Mutating a minibinder against a thioredoxin-like fold protein

A tryptophan on a helix, offering both a broad ring to pack against and a hydrogen bond donor, marked the binding site on the thioredoxin-like fold domain-containing protein from Kaistella carnis. A 64-residue minibinder was mutated against this target, each time starting from the running best. All structures and outcomes were computed from models of the interface, and none was measured.

Target sequence: MSCKIILKNAAISALIFGSSWCSACPEELLQISGLYSKWKEQGVEVVFVSLDTDAEVFKNFVERFPFVSISDYKKWESSAVKNYHIFETPTIFFAG

Starting binder: FHNQFSGPGFLLAVRMMDFILNSKSKRKRRKAFNLLKEADEAGKRGEPLSVFRELERRFKALAQ

This is the structural model for those sequences.
């Protein structure tokens, strides 16, 4: 369980929760977008989980990001939001 | 590990993780990971902004 082994050679998941209506989300997610190609080469899987409830709004918002983006269009009732106990946006979750 | 960051901890944690992934120094990676854990715990405890500002100062000193 050495953090050296986990961080150097292990897959890391970065799960980002946010939305198009979250005022800080566009800028903060774009900063992660700038890191994405390097993180992907390092074995980091990045997924954006959107709380948007309108498919067209969601699609237009996430076109600007290079990472996988998903939404079940259920806002705070989303199973991912509930399972990760998300109470504000943006939130980033790291797991390895 | 499982770490979660929001508010003042969000970009700080992103920058710490980026440093951990790219630093060639085992010692600095270990220290940065410990700071990341401190930021996670601070968020869980609802610590004031001043705690995150101090963590950021310590991270910047490490990453210089």
């Amino acid at each position: 369980m050495s953090c050296k082994i986990i961080l150097k050679n292990a897959a890391i998941s970065a799960l980002i929760f946010g939305s198009s209506w979250c005022s800080a989300c566009p800028e903060e997610l774009l900063q992660i977008s700038g890191l994405y190609s390097k993180w992907k080469e390092q074995g980091v899987e990045v997924v954006f989980v959107s709380l948007d409830t309108d498919a067209e709004v969601f699609k237009n918002f996430v076109e600007r990001f290079p990472f996988v983006s998903i939404s079940d269009y259920k806002k705070w009732e989303s199973s991912a939001v509930k399972n990760y106990h998300i109470f504000e946006t943006p939130t980033i979750f790291f797991a390895g | 590990f499982h770490n979660q960051f929001s508010g003042p901890g969000f970009l700080l944690a992103v920058r710490m993780m980026d440093f951990i992934l790219n630093s060639k120094s085992k010692r600095k990676r270990r220290k940065a990971f410990n700071l990341l854990k401190e930021a996670d715990e601070a968020g869980k405890r609802g610590e004031p902004l001043s705690v995150f500002r101090e963590l950021e100062r310590r991270f910047k000193a490490l990453a210089q």

Initially, the binder's first strand paired with the target strand around Ile92 and Phe94, while its first helix lay across the target's Ile32, Leu35 and that tryptophan, Trp39.

The first mutant, Ser6His, replaced a binder loop serine that touched target Thr91 and hydrogen-bonded to Glu88. Predicted binding was about the same. Histidine touched both residues without that bond, and binder Gln4 gained a bond to the target's Tyr84 backbone, perhaps compensating. The starting design stayed.

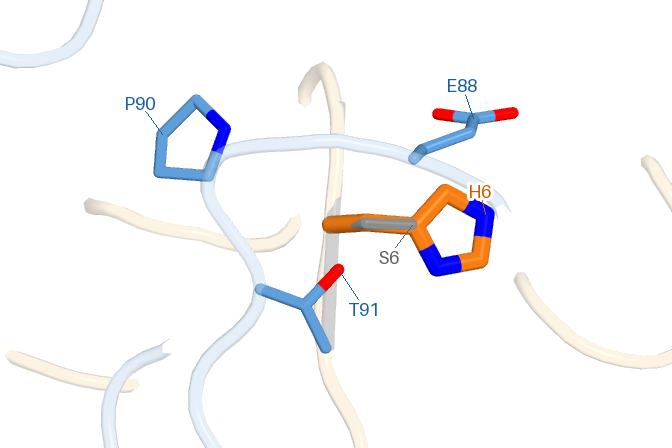
Ser6His near target Glu88, Pro90 and Thr91, with the old side chain gray, the new one orange and target residues blue. Each close-up shows one of several predicted models, with close polar atoms joined by dashes; the text goes by what most predictions agree on, which may be fewer bonds.

Gln4Lys changed a strand residue that rested against target Thr91. This mutant was a better predicted binder and became the running best. Lysine kept that contact, added Phe93 and hydrogen-bonded to the backbone of target Tyr84 and His85. Its long chain probably allowed packing while delivering a positive tip to backbone oxygens.

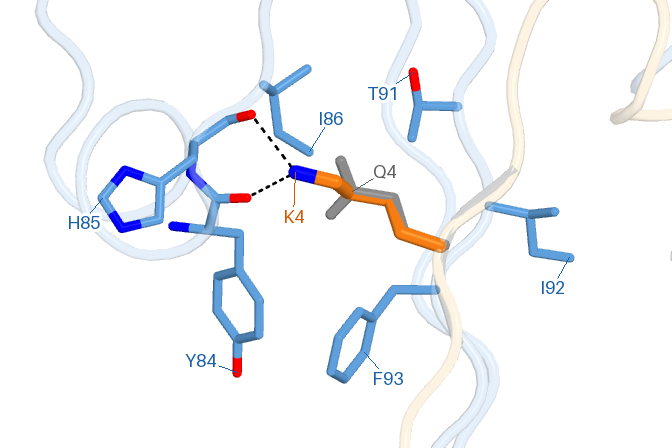
Gln4Lys with target Tyr84, His85, Thr91 and Phe93.

Arg30Phe altered a residue in the binder's second helix that had no lasting contact with the target. The predicted effect was neutral, and arginine stayed. Phenylalanine found no steady partner either, suggesting that the position lay outside the interface.

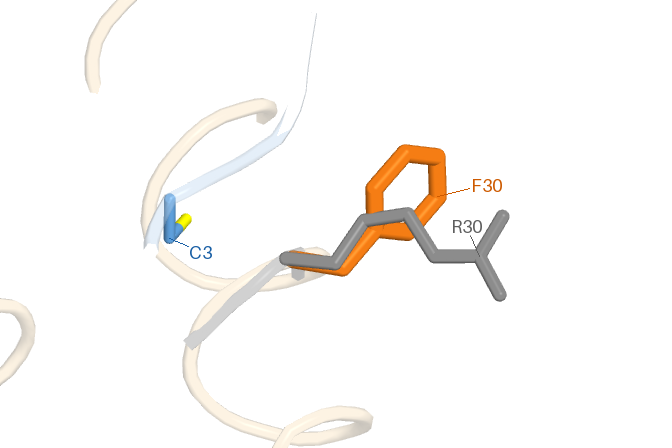
Arg30Phe with target Cys3.

Asp18Glu lengthened a first-helix residue that touched target Leu35 and Trp39 and hydrogen-bonded to the latter. Predicted binding hardly moved, so aspartate remained. Glutamate kept the bond and formed a salt bridge with target Lys38 but stopped packing against Trp39, possibly an even trade.

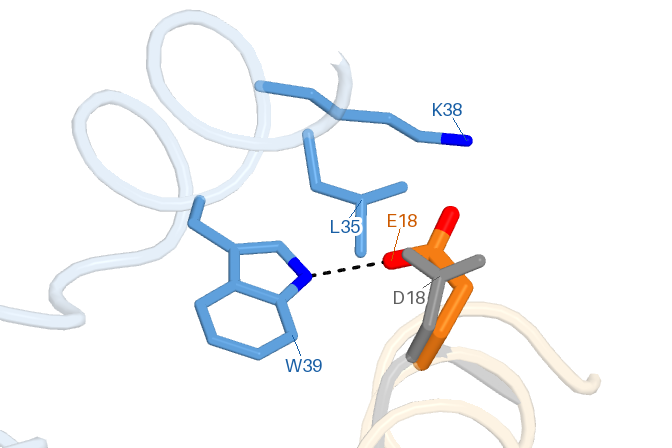
Asp18Glu beside target Leu35, Lys38 and Trp39.

Phe10Glu replaced a first-helix ring nestled among target Ile16, Glu28, Ile32, Pro90, Thr91 and Ile92. The result was a far poorer predicted binder and was discarded. Glutamate hydrogen-bonded to the backbone of Thr91 and Ile92, but lost Ile16 and Ile32 and sat near the negative Glu28. Burying a charge in a greasy pocket beside a like charge probably cost more than the bonds repaid.

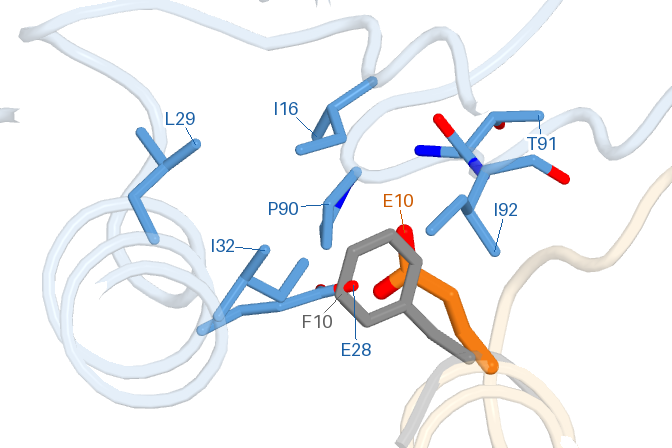
Phe10Glu among target Ile16, Glu28, Ile32, Pro90, Thr91 and Ile92.

Lys4Glu reversed the charge of the binder residue bonded to the backbone of target Tyr84 and His85. The predicted effect was negative, and lysine was retained. Glutamate still touched target Thr91 and Phe93 but lost those bonds, presumably because a carboxylate has no hydrogen to donate to backbone oxygens.

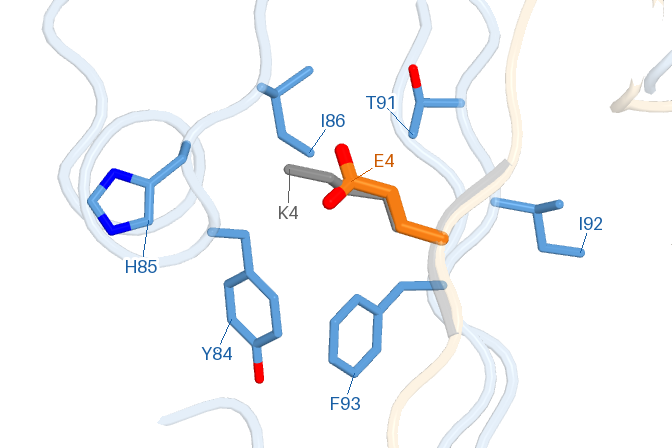
Lys4Glu with target Tyr84, His85, Thr91 and Phe93.

His2Ile swapped a strand histidine lying against target Phe93 and Ala95. This made a poorer predicted binder, which was set aside. Isoleucine touched only Phe93, and binder Lys4 lost its bond to target Tyr84, so the cost may have arisen partly farther along the strand.

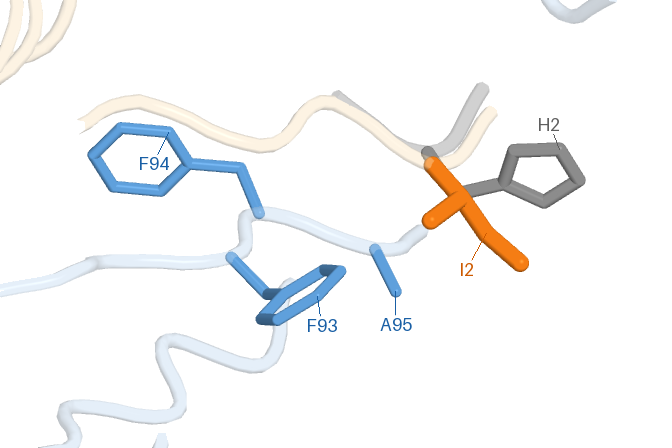
His2Ile beside target Phe93, Phe94 and Ala95.

Met17Glu placed an acid where the first helix met target Trp39 and Phe94. Its predicted effect was negative, so methionine stayed. Glutamate lost Trp39, and binder Phe1 lost its contacts with target Phe94, Ala95 and Gly96. A flexible nonpolar chain likely suited these aromatic neighbors better than a charge did.

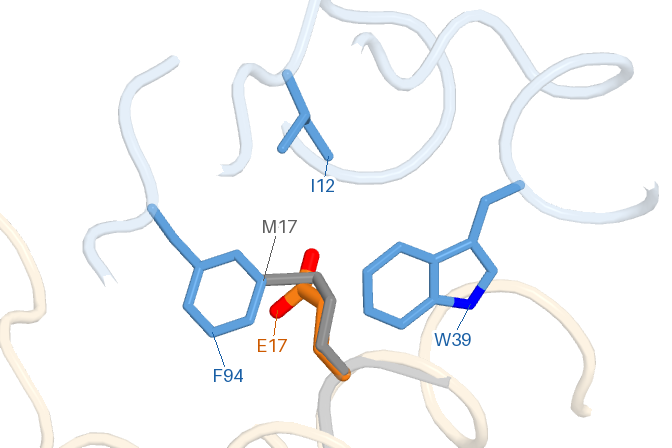
Met17Glu with target Ile12, Trp39 and Phe94.

Gly7Arg added a long side chain to a binder loop position that only grazed target Glu88 and Pro90. The mutant was a comparable predicted binder and was not kept. Arginine reached target Ala24 and Pro90 and formed a salt bridge with Glu28, while binder Ser6 switched its hydrogen bond from Glu88 to Thr91. That rearrangement may have offset the gains.

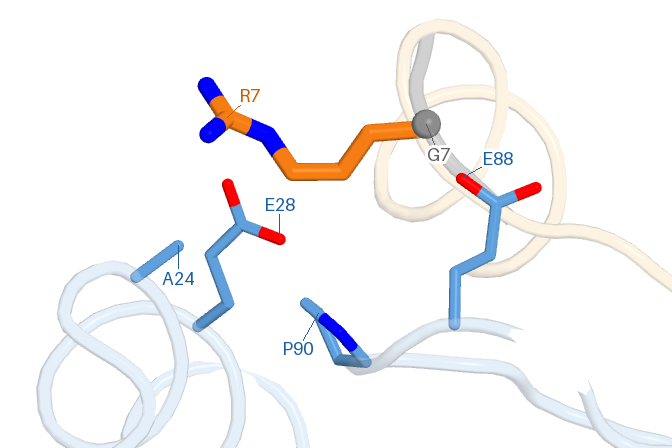
Gly7Arg near target Ala24, Glu28, Glu88 and Pro90.

His2Asp put a short acid in place of the histidine touching target Phe93 and Ala95. Little changed in predicted binding, and histidine remained. Aspartate merely brushed Phe93, and binder Phe1 lost its hold on the target strand, but binder Asn3 gained a hydrogen bond to the Phe94 backbone. Histidine's packing therefore seemed dispensable, making its loss an incomplete explanation for the isoleucine result.

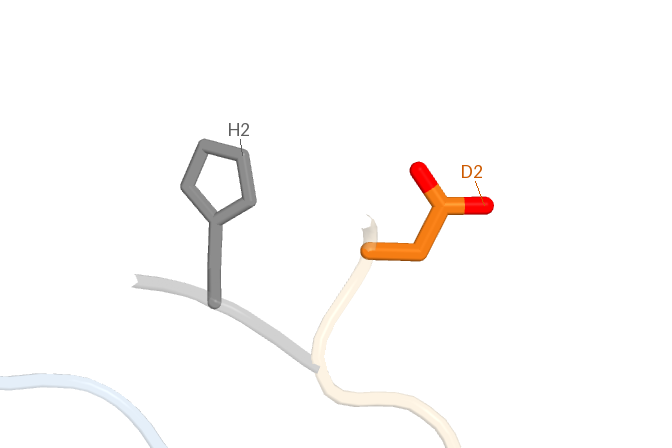
His2Asp, with the old binder laid onto the new pose and no target residue near enough to draw.

Ala13Trp enlarged a first-helix residue in faint contact with target Phe94. The predicted effect was strongly negative, and the mutation was dropped. The binder could no longer be placed reliably on the target, so there were no contacts to interpret. Possibly the large ring had no room.

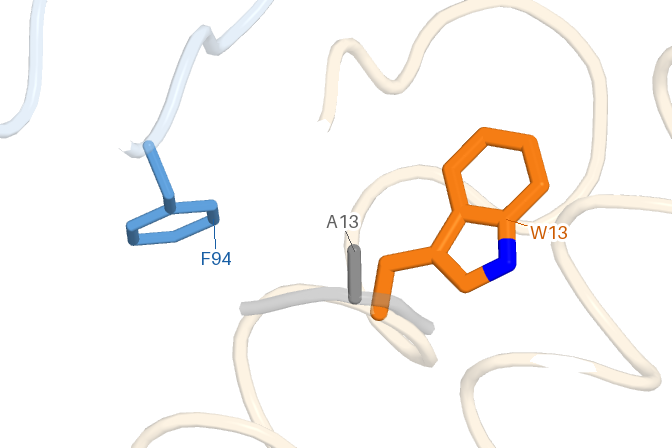
Ala13Trp with target Phe94.

Asp18Trp replaced the aspartate that touched target Leu35 and hydrogen-bonded to Trp39. A poorer predicted binder resulted, leaving the running best unchanged. The new ring lay against target Leu35, Lys38 and Trp39 without the hydrogen bond, and binder Phe1 lost its strand contacts. Since glutamate had been tolerated, the position appeared to favor a hydrogen bond acceptor.

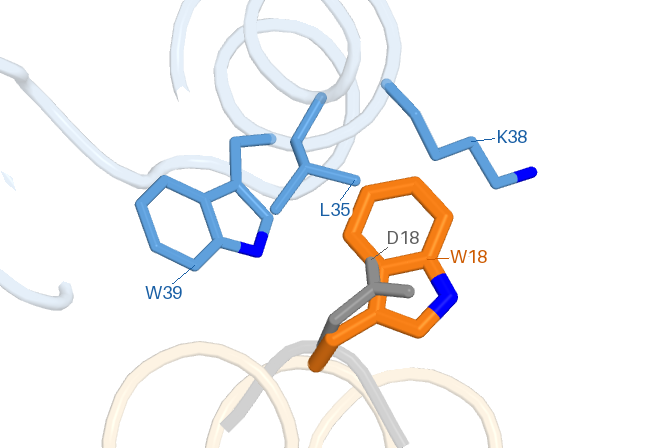
Asp18Trp beside target Leu35, Lys38 and Trp39.

Leu11Met exchanged a first-helix leucine leaning on target Glu28 and Gln31. The predicted effect was negligible, and leucine stayed. Methionine, similarly nonpolar, made the same contacts. Binder Phe1 again lost its strand contacts, which suggested that this loss alone did not explain the earlier setbacks.

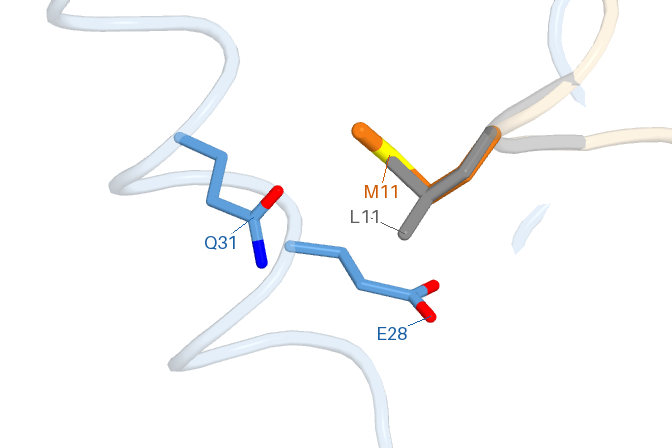
Leu11Met with target Glu28 and Gln31.

Arg15Tyr changed a first-helix residue that scarcely reached target Gln31. It was neither a better nor a poorer predicted binder and was not carried forward. Tyrosine hydrogen-bonded to Gln31 and touched target Leu35, while binder Phe1 lost its backbone bond to Gly96. The added contacts apparently brought little net benefit.

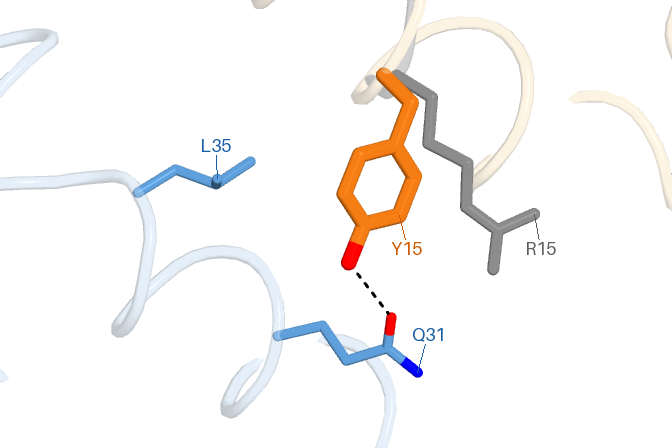
Arg15Tyr near target Gln31 and Leu35.

Asn3Leu altered a strand residue that paired with target Phe94 through a backbone hydrogen bond. The predicted effect was positive, and this mutant, which also carried Lys4, became the running best. Leucine made the same backbone bond, so the contacts did not explain the gain. It may have steadied the binder's own strand.

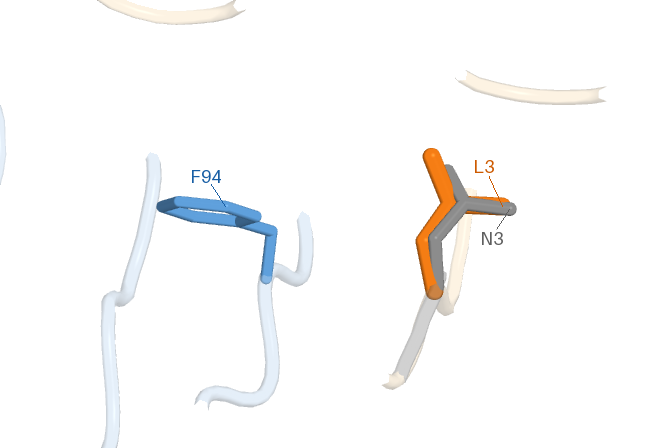
Asn3Leu beside target Phe94.

Asp18Glu was tried on this new background, where aspartate still met target Leu35 and Trp39. Once more the predicted effect was neutral, and aspartate stayed. Glutamate again preserved the hydrogen bond and traded packing against Trp39 for a salt bridge with target Lys38, changes that plausibly canceled.

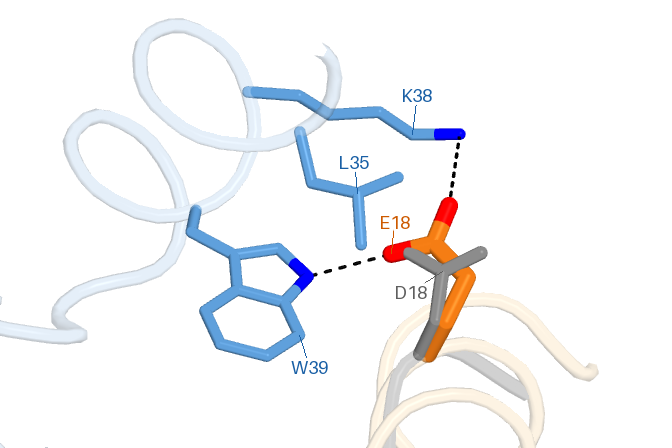
Asp18Glu with target Leu35, Lys38 and Trp39.

Phe10Leu put a smaller nonpolar side chain in place of the ring in the target pocket around Ile16, Ile32 and Ile92. Predicted binding held roughly level, and phenylalanine was retained. Leucine touched only target Pro90, Thr91 and Ile92. Because it too lost Ile16 and Ile32, glutamate's earlier penalty probably came more from charge than from lost packing.

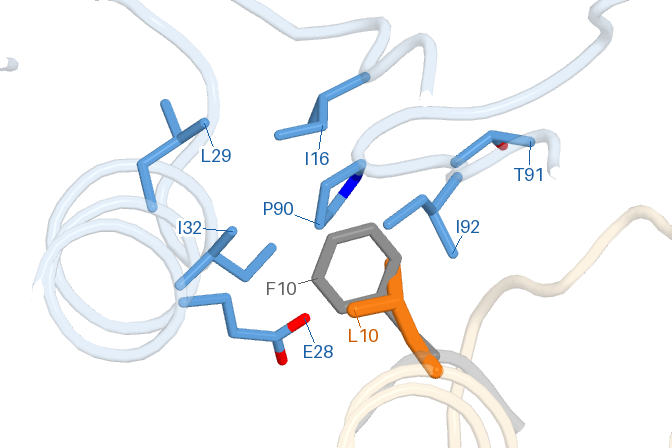
Phe10Leu among target Ile16, Glu28, Ile32, Pro90, Thr91 and Ile92.

The best design overall combined Gln4Lys and Asn3Leu. It was a far better predicted binder than the start, with a confidently modelled interface.

Final binder: FHLKFSGPGFLLAVRMMDFILNSKSKRKRRKAFNLLKEADEAGKRGEPLSVFRELERRFKALAQ

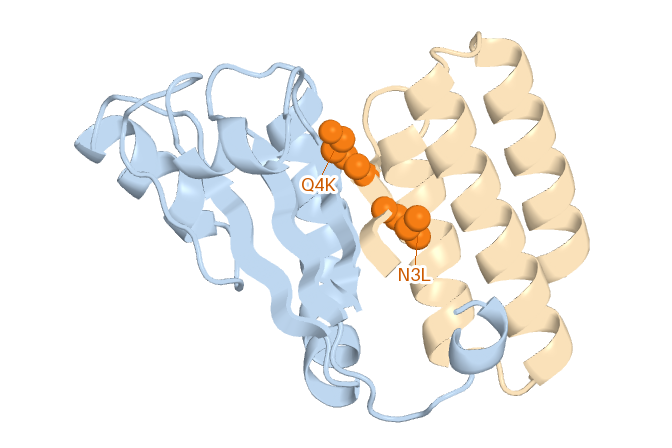
The final complex, with the target pale blue, the binder pale orange and the side chains changed by Asn3Leu and Gln4Lys as orange spheres.

The predictions favored a binder strand paired through the backbone of positions 3 and 5 with target Phe94 and Ile92. On that strand they preferred leucine to asparagine at position 3, and a lysine at position 4 that could donate hydrogen bonds to the backbone of target Tyr84 and His85. Along the binder helix, they favored a nonpolar residue such as phenylalanine or leucine at position 10, a small one at 13, a nonpolar chain at 17 and an acceptor for target Trp39 at 18, either aspartate or glutamate.

The changes to avoid, by these predictions, were glutamate at binder positions 4, 10 and 17, tryptophan at 13 and 18, and isoleucine at 2. Extra salt bridges to target Glu28 or Lys38 brought no clear predicted gain.